Sequence edits to a minibinder against a Bacillota DNA-packaging protein

Target, a DNA-packaging protein from Bacillota: MAVTAEYLAKLRRAVRRGENAEVDAELTDIIEECRLDLIGLGVLESKANDEADALILGAIRCFVRWKFGLNNDEAAVNREDYMTMRDEIRKKVAYCTSATE

Starting minibinder, 92 residues: MKIKENYDFELLKGLSLEEAKEVFKELYPFLEKYLKKRGLTPTDESNEYSLEFYFDGPDIDWSMSRYSNGTIYYGDEPVKSVKELIKLIDED

Here is the predicted structure of the unmutated complex.
């Protein structure tokens, strides 16, 4: 699913940048990378792409804070936070198992 | 734990998520007076794994992320203490 303008605005806040085409392009790429990382670990595509899900947003924030920009003094801390959050998400049945019926 | 004007935001780095949430419960009422004066609105996007607060204003985005440590910004300026944050709010 494409990253919406509203979601992008939330992630600009997370990295403290204003609206800018180059910033938006970089953030979009990073958000999509994070979604694929979660899906690759077994998170449902519908959940990884669910922009209303607060836990997914929290994980994506850590991922973008880790990956965005160069010489990021907080990168190591945000990487560890992301790894912890994705491990917790993987443990949740609702995020990894389709509710079929 | 008592919130003071000189509370060092770096102290949040050593706290658990639950401890940081307790600090923030005390911190926010302390700052509420100044936030209202400046027309700033807190936005709480925290979940069970992270503390995410933003203080939105016409020219200012602030955030605190606590899963490990957050940096509080006033505009583009990282702010290290409650005193510094209040000073910047009052001077704007």
């Amino acid at each position: 699913m494409a990253v919406t303008a509203e979601y992008l605005a939330k992630l600009r806040r997370a990295v403290r940048r204003g609206e800018n085409a180059e910033v938006d392009a970089e953030l979009t790429d990073i958000i999509e990378e994070c979604r694929l990382d979660l899906i690759g670990l077994g998170v449902l595509e519908s959940k990884a792409n669910d922009e209303a899900d607060a836990l997914i947003l929290g994980a994506i924030r850590c991922f973008v804070r880790w990956k965005f920009g160069l010489n990021n003094d907080e990168a190591a801390v945000n990487r560890e936070d992301y790894m912890t959050m994705r491990d917790e998400i993987r443990k949740k049945v609702a995020y990894c198992t389709s509710a079929t019926e | 734990m008592k919130i003071k004007e000189n509370y060092d935001f770096e102290l949040l780095k050593g706290l658990s998520l639950e401890e940081a949430k307790e600090v923030f419960k005390e911190l926010y009422p302390f700052l509420e007076k100044y936030l209202k004066k400046r027309g700033l609105t807190p936005t709480d996007e925290s979940n069970e794994y992270s503390l995410e607060f933003y203080f939105d204003g016409p020219d200012i985005d602030w955030s605190m992320s606590r899963y490990s440590n957050g940096t509080i910004y006033y505009g583009d300026e990282p702010v290290k203490s409650v005193k510094e944050l209040i000073k910047l709010i009052d001077e704007d």

The site is mostly helical. It includes a basic stretch (target R13, A14, R16, R17 and G18), a region where small or nonpolar residues lie beside arginines (target A54, L55, L57, G58, R61, C62 and R65), and a largely acidic stretch (target N71, D73, E74, V77, N78, D81 and M85). All structures and binding outcomes here are computed predictions, and none has been measured experimentally.

Each variant is made from, and compared with, the best design so far, called the parent sequence. Edits are always in the binder, and target residues are marked as such. The starting design has no reliable modelled placement on the target, so its contacts cannot be assigned.

Variant 1. Y49E, S68K and S81T alter loops, and Y67D alters strand 3, so that two tyrosines become acids. The variant is a poorer predicted binder and is dropped. Its placement is also uncertain. Losing aromatic surface may hurt, but there are no dependable contacts to confirm this.

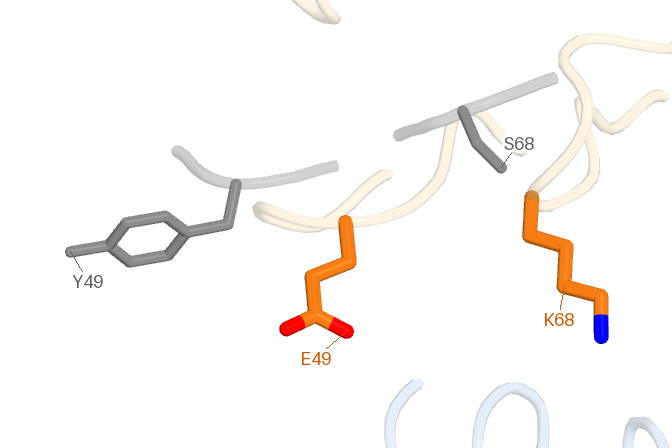
Y49E and S68K, with the parent overlaid on the variant's pose; close-ups show old side chains in gray, new ones in orange and target residues in blue, though none is near enough to draw here. The close-ups each come from a single predicted structure, whose polar contacts are dashed; only those that persist from model to model count as bonds in the text.

Variant 2. The loop edits N47V, E48Q and Y49N remove a charge and an aromatic ring, while E52D shortens an acid on strand 2. The result is a poorer predicted binder than the parent sequence. No settled pose emerges, and the effects of the four edits cannot be separated.

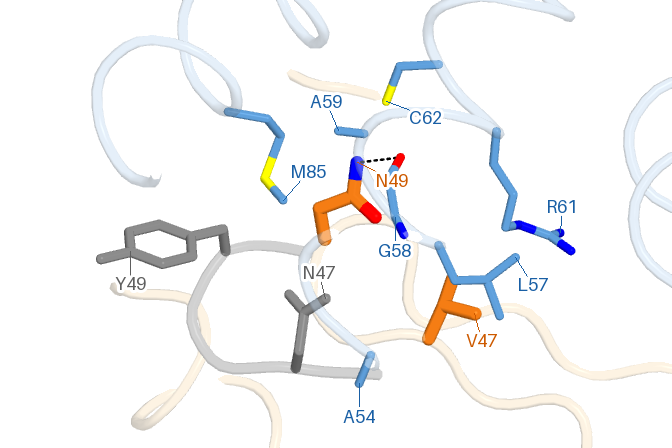
Y49N and N47V, with target A54, L57, G58, R61 and M85.

Variant 3. N47H puts an imidazole into the same loop, and Y49A cuts the tyrosine back to a methyl group. This pair also gives a poorer predicted binder, again without a dependable placement. Every variant so far removes Y49, which suggests that the tyrosine is useful, although none changes it alone.

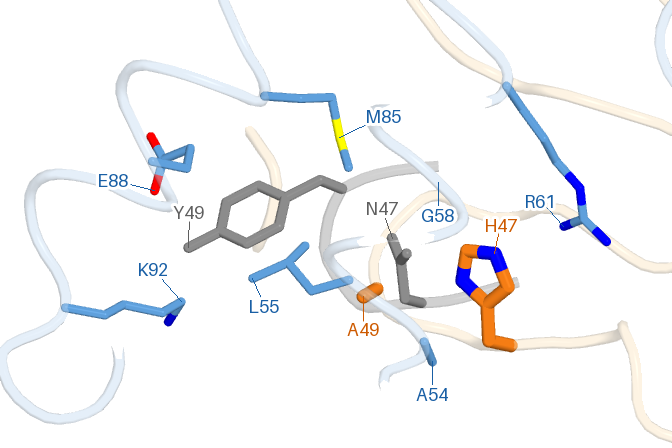
N47H and Y49A, with target A54, L55, M85, E88 and K92.

Variant 4. Y49D and D76L add an acid to one loop and take one from another, alongside D56E on strand 2 and Y73K on strand 4. The variant is a poorer predicted binder, so the starting design remains the parent sequence. Its position on the target is too uncertain to offer an explanation.

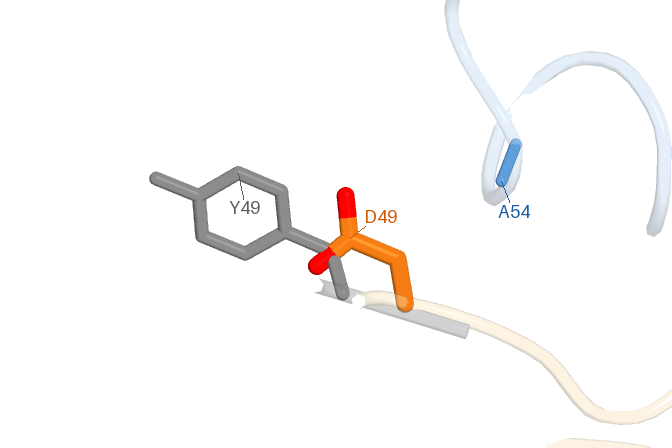
Y49D and target A54, with the parent overlaid on the variant's pose.

Variant 5. D76S alone replaces a loop carboxylate with a small, neutral hydroxyl. This yields a better predicted binder, which becomes the parent sequence. A defined pose now appears, although S76 has no consistent contact with the target. Nearby binder Y73 lies against target E74, so the aspartate may have been repelled by the acidic stretch.

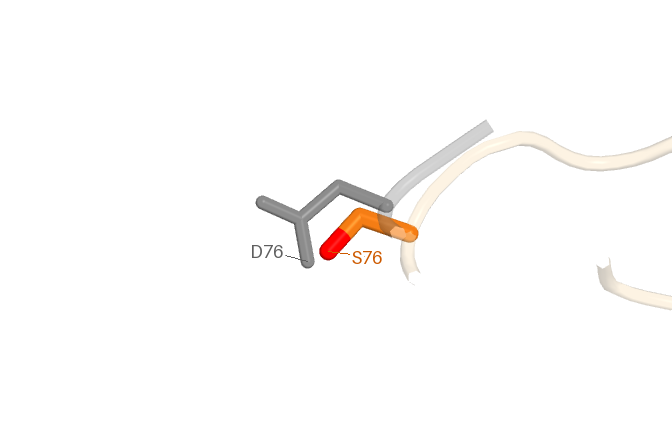
D76S, with the parent overlaid on the variant's pose and no target residue near enough to draw.

Variant 6. D61H changes a strand 3 residue that has no regular partner. Y73W enlarges the strand 4 tyrosine, which rests on target R16 and E74 and hydrogen-bonds to the latter. Together they make a poorer predicted binder, and the defined pose is lost. One possibility is that the new tryptophan crowds binder W62, which also lies on target R16, but neither edit is isolated.

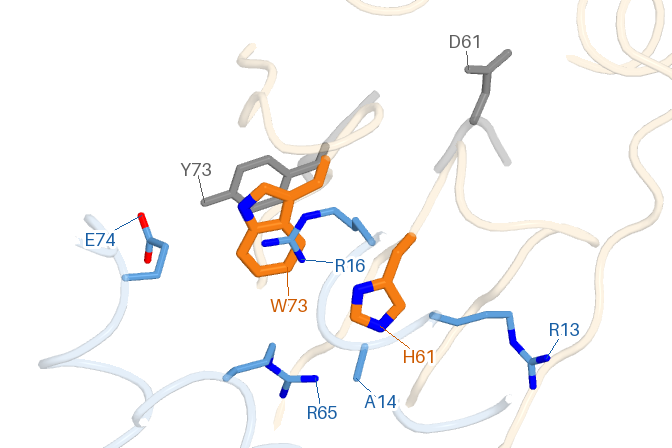
Y73W and D61H, with target R13, A14, R16, R65 and E74.

Variant 7. K4S, T43Q, W62Q and Y73W are made together. Loop residue K4 and strand 1 residue T43 have no stable contacts, W62 on strand 3 lies on target R16, and Y73 meets target R16 and E74. The combination is a better predicted binder, and all four edits carry forward. W73 now covers target D73, E74 and V77, while Q43 and Q62 graze target R13 and R16, respectively. Elsewhere, binder S65 gains a hydrogen bond to target R65, binder E48 a salt bridge to target K92, and binder Y49 a contact with target E88. Removing the bulk at position 62 may let the larger ring at 73 settle, though no single edit can be credited.

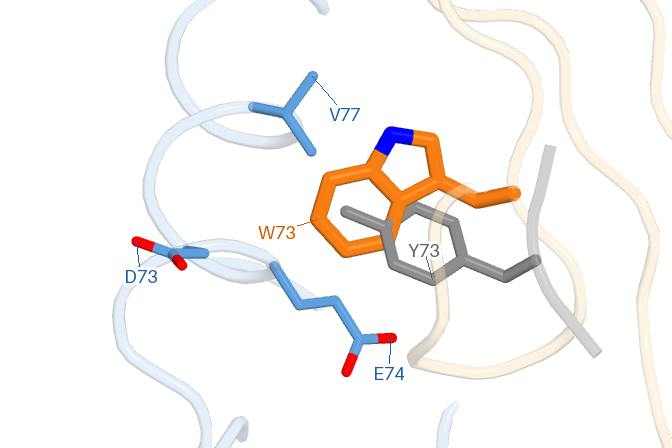
Y73W and target D73, E74 and V77, with the parent overlaid on the variant's pose.

Variant 8. Y67S removes a strand 3 ring that lies across target V77, N78 and D81 and hydrogen-bonds to that asparagine. A far poorer predicted binder results, with no reliable pose. Serine keeps a hydroxyl but is probably too short to reach the helix or replace the ring's packing surface.

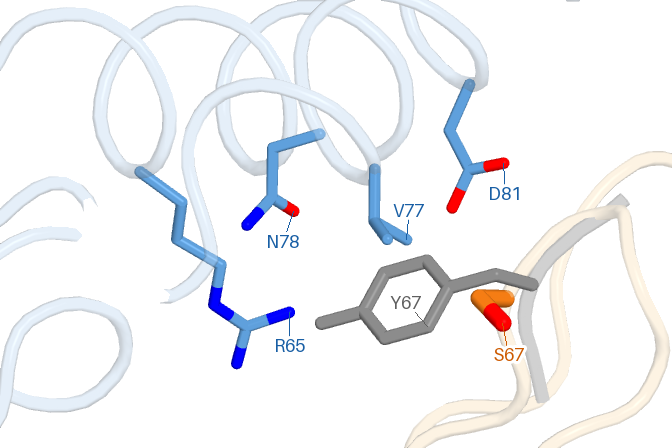
Y67S, with target R65, V77, N78 and D81.

Variant 9. Y49E replaces the loop tyrosine that sits against target L55 and E88 and hydrogen-bonds to target K92. This single edit makes a much poorer predicted binder whose placement is uncertain. Glutamate presumably covers the leucine badly and brings a like charge toward target E88. The result agrees with the earlier variants that remove Y49.

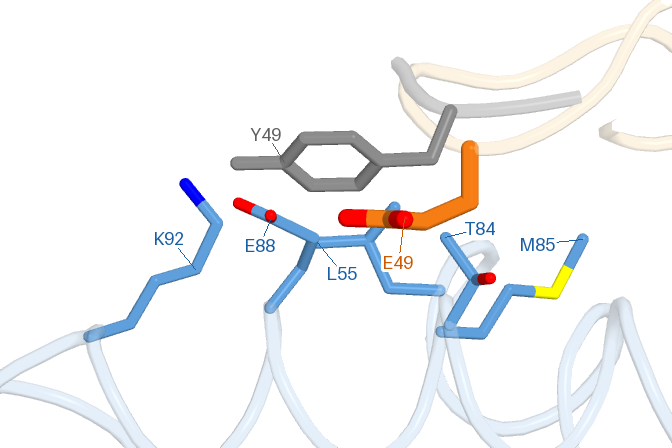
Y49E and target L55, M85, E88 and K92, with the variant overlaid on the parent's pose.

Variant 10. Q43D, E52D, Y54F and S65W span three strands. In the parent sequence, Q43 brushes target R13, and Y54 rests on target R13 and A14. E52 lies along target R61 and forms a salt bridge with target R65, to which binder S65 also hydrogen-bonds. The variant is a far poorer predicted binder and has no settled pose. A shorter acid and a bulky indole could both disrupt the pairing with target R65, although the other edits may contribute.

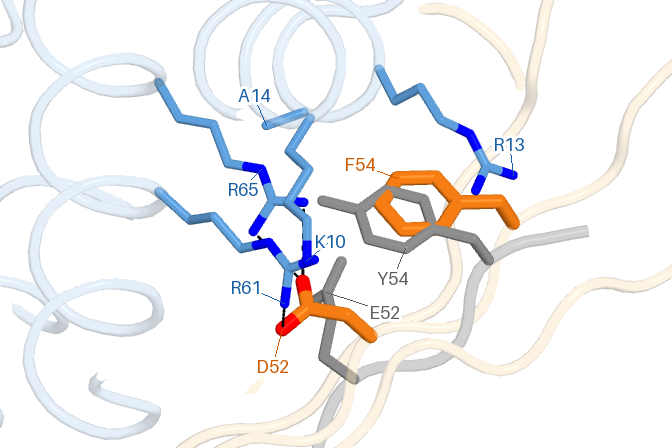
Y54F and E52D, with target K10, R13, A14, R61 and R65.

Variant 11. S50N lengthens a loop residue in light contact with target R61 and M85, and D61H replaces an aspartate that just reaches target R16. The pair gives a better predicted binder and enters the parent sequence. H61 lies against target R16, R17 and G18, while N50 skims target A54, G58, R61 and M85. Binder S63 gains target R16, binder Y49 shifts from target E88 to A54, and the salt bridge to target K92 is lost. The flat imidazole may fit the arginine-bearing loop better than a short acid does. The contrast with variant 6 suggests that this depends on the surrounding residues.

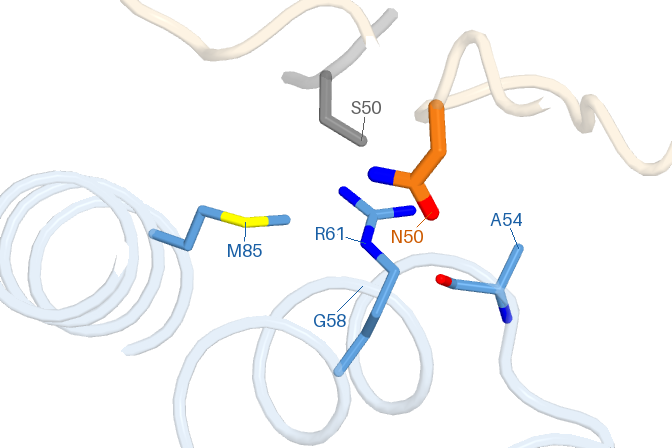
S50N, with target A54, G58, R61 and M85.

Variant 12. H61D restores aspartate where histidine meets target R16, R17 and G18, and S76T adds a methyl to a serine now touching target E74. This is a poorer predicted binder. T76 keeps its contact, but D61 only grazes target R13 and R16. Binder E45 loses a salt bridge to target R13, while binder E48 regains its bridge to target K92. Packing on the basic loop seems to matter more at position 61 than opposite charge, though S76T may share the blame.

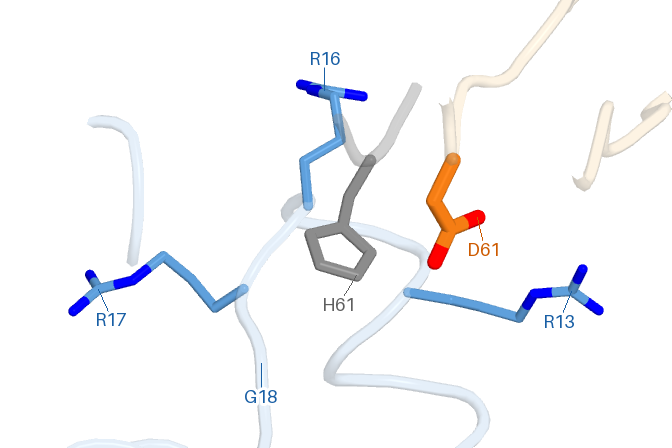
H61D, with target R13, R16, R17 and G18.

Variant 13. N47W enlarges a loop residue resting on target A54, and Y54D removes the strand 2 ring from target R13 and A14. The variant is a much poorer predicted binder and cannot be placed reliably. The tryptophan may be too large, the aspartate may offer too little packing surface, or both.

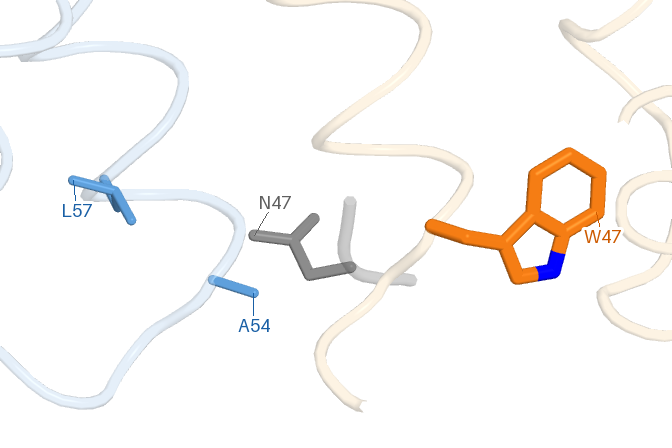
N47W and target A54 and L57, with the variant overlaid on the parent's pose.

Variant 14. Y67F removes only the hydroxyl from a tyrosine that now contacts target C62, V77, N78 and D81 and hydrogen-bonds to the asparagine. Phenylalanine makes a poorer predicted binder. The ring stays on target V77, N78 and D81, but the hydrogen bond and the contact with target C62 disappear. Taken with the larger loss in variant 8, this suggests that ring and hydroxyl both contribute.

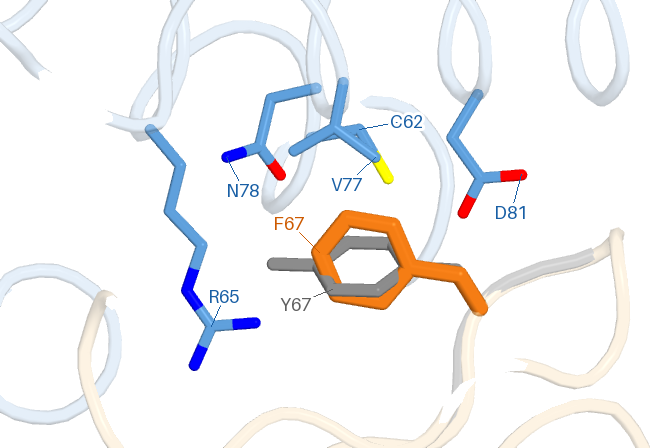
Y67F, with target C62, R65, V77, N78 and D81.

Variant 15. Y54M substitutes a flexible chain for the ring on target R13 and A14, and S76R puts a long cation where serine touches target E74. The outcome is a poorer predicted binder. M54 keeps the tyrosine's partners. R76 touches target N72 and forms a salt bridge with target E74, but also approaches target R16. Binder Q43 loses a hydrogen bond to target R13, and binder H61 leaves target R17. Repulsion between the arginines, or loss of the rigid ring, may outweigh the new salt bridge.

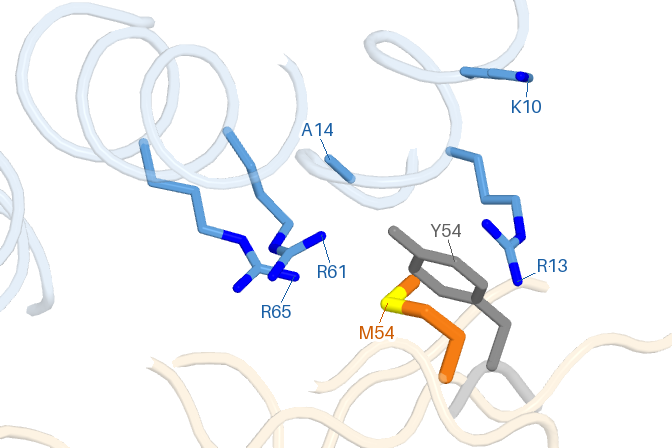
Y54M, with target K10, R13, A14, R61 and R65.

Variant 16. N50Y enlarges the residue that skims target A54, G58, R61 and M85, and E52D shortens the acid that lies on target R61 and pairs with target R65. The two produce a far poorer predicted binder with no dependable pose. Aspartate may fall short of the arginine, consistent with variants 2 and 10, but it is not tested alone, and tyrosine could also crowd the helix.

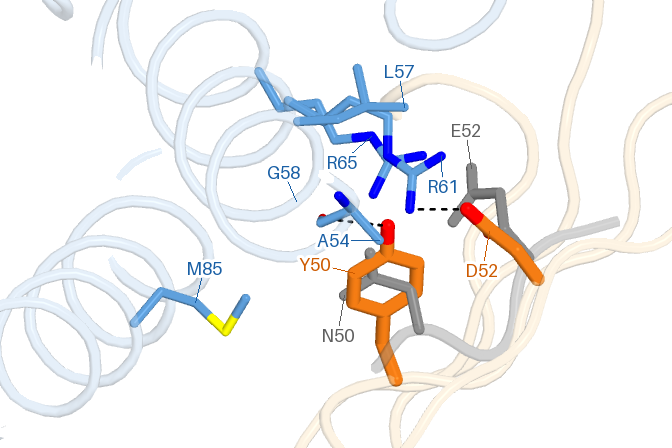
N50Y and E52D, with target A54, G58, R61, R65 and M85.

Variant 17. L51N on strand 2 and R66L on strand 3 change residues with no persistent target contact. The variant is a better predicted binder and takes over as the parent sequence. Neither new residue engages the target. However, binder N50 gains a hydrogen bond to target R61, binder E45 settles against target R13, and binder S76 reaches target N71, while binder D56 loses a salt bridge to target R13. Direct contacts do not explain the gain, which may come from an adjustment of the strands bearing E52 and Y67.

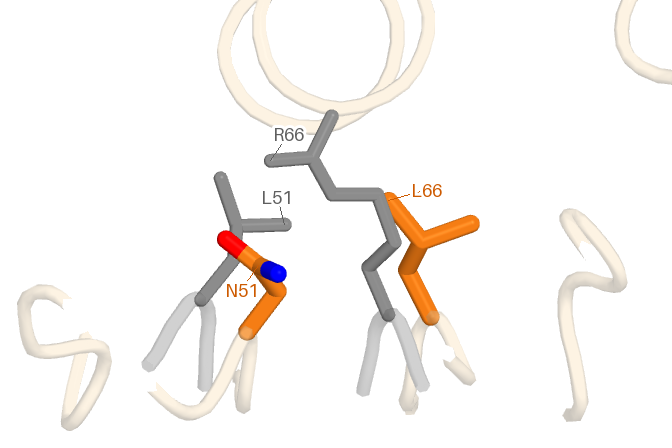
L51N and R66L, with no target residue near enough to draw.

Variant 18. Q62E, Y67H, N69V and W73Y are combined. Q62 and loop residue N69 lightly touch target R16 and V77, respectively. Y67 lies across target V77, N78 and D81 and now hydrogen-bonds to target R65 and N78, while W73 covers target D73, E74 and V77. This set makes a far poorer predicted binder. H67 touches only target R65, and Y73 returns to target R16 and E74. E62 has no stable partner, and V69 still grazes target V77. The smaller rings probably give up too much of the acidic helix.

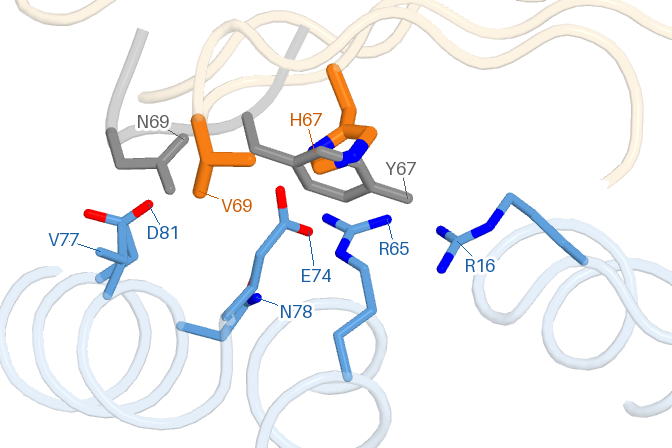
Y67H and N69V with target R65, V77, N78 and D81, the parent overlaid on the variant's pose.

Variant 19. D59G alters a loop residue with no regular partner, and Y67S removes the tyrosine that links target R65 with V77, N78 and D81. The variant is a much poorer predicted binder. The complex keeps a defined pose, but S67 makes no lasting contact, and binder S76 leaves target N71. Given variant 8, loss of the tyrosine is the likely main cause.

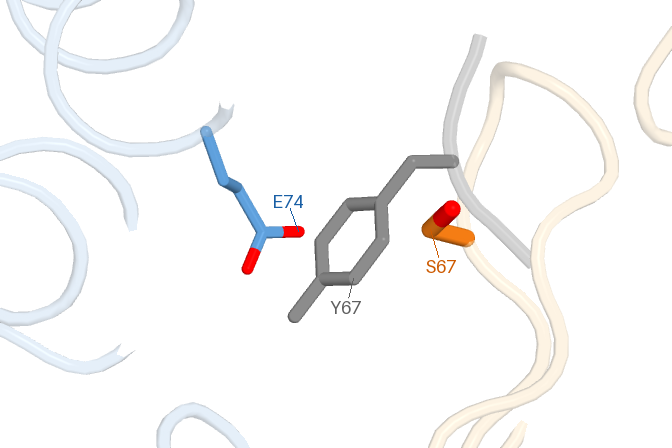
Y67S and target E74, with the parent overlaid on the variant's pose.

The best design overall is variant 17, a far better predicted binder than the start. It carries K4S, T43Q, S50N, L51N, D61H, W62Q, R66L, Y73W and D76S.

Final sequence: MKISENYDFELLKGLSLEEAKEVFKELYPFLEKYLKKRGLTPQDESNEYNNEFYFDGPDIHQSMSLYSNGTIWYGSEPVKSVKELIKLIDED

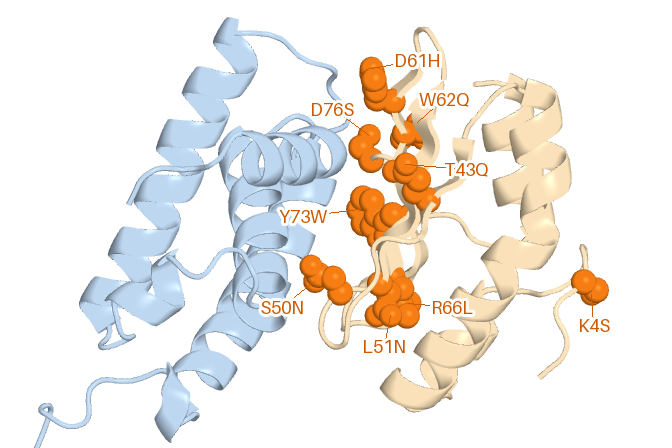
The whole final complex, with the target in pale blue, the binder in pale orange and side chains that differ from the start as orange spheres.

Against this target, the predictions favor a sheet and adjoining loops that lay aromatic rings on the helices, with polar groups placed to meet the arginines. The clearest evidence, from single edits, is for tyrosine at binder positions 67 and 49. Y67 spans target V77, N78 and D81 and hydrogen-bonds to target R65 and N78, while Y49 covers target A54 and L55. Combined edits give less direct support to tryptophan at 73 on target D73, E74 and V77, with glutamine replacing the tryptophan at binder position 62. They likewise support histidine at 61 on the target's R16 to G18 loop, tyrosine at 54 on target R13 and A14, and a full-length glutamate at 52 to reach target R65.

Polar side chains complete the modelled interface. Binder Q43 and E45 engage target R13, binder N47 bonds to the backbone of target A54, and binder N50, S65 and S68 hydrogen-bond to target R61, R65 and D81, respectively. At binder position 76, between acidic and basic target residues, the predictions favor a small neutral serine.

The predictions disfavor trading the interface rings for short or acidic side chains, even beside the target's arginines. They also disfavor the variants that shorten E52 or put large aromatics at binder positions 47, 50 or 65. An added salt bridge does not by itself mark a better predicted binder, whereas edits at strand positions that do not touch the target can produce one.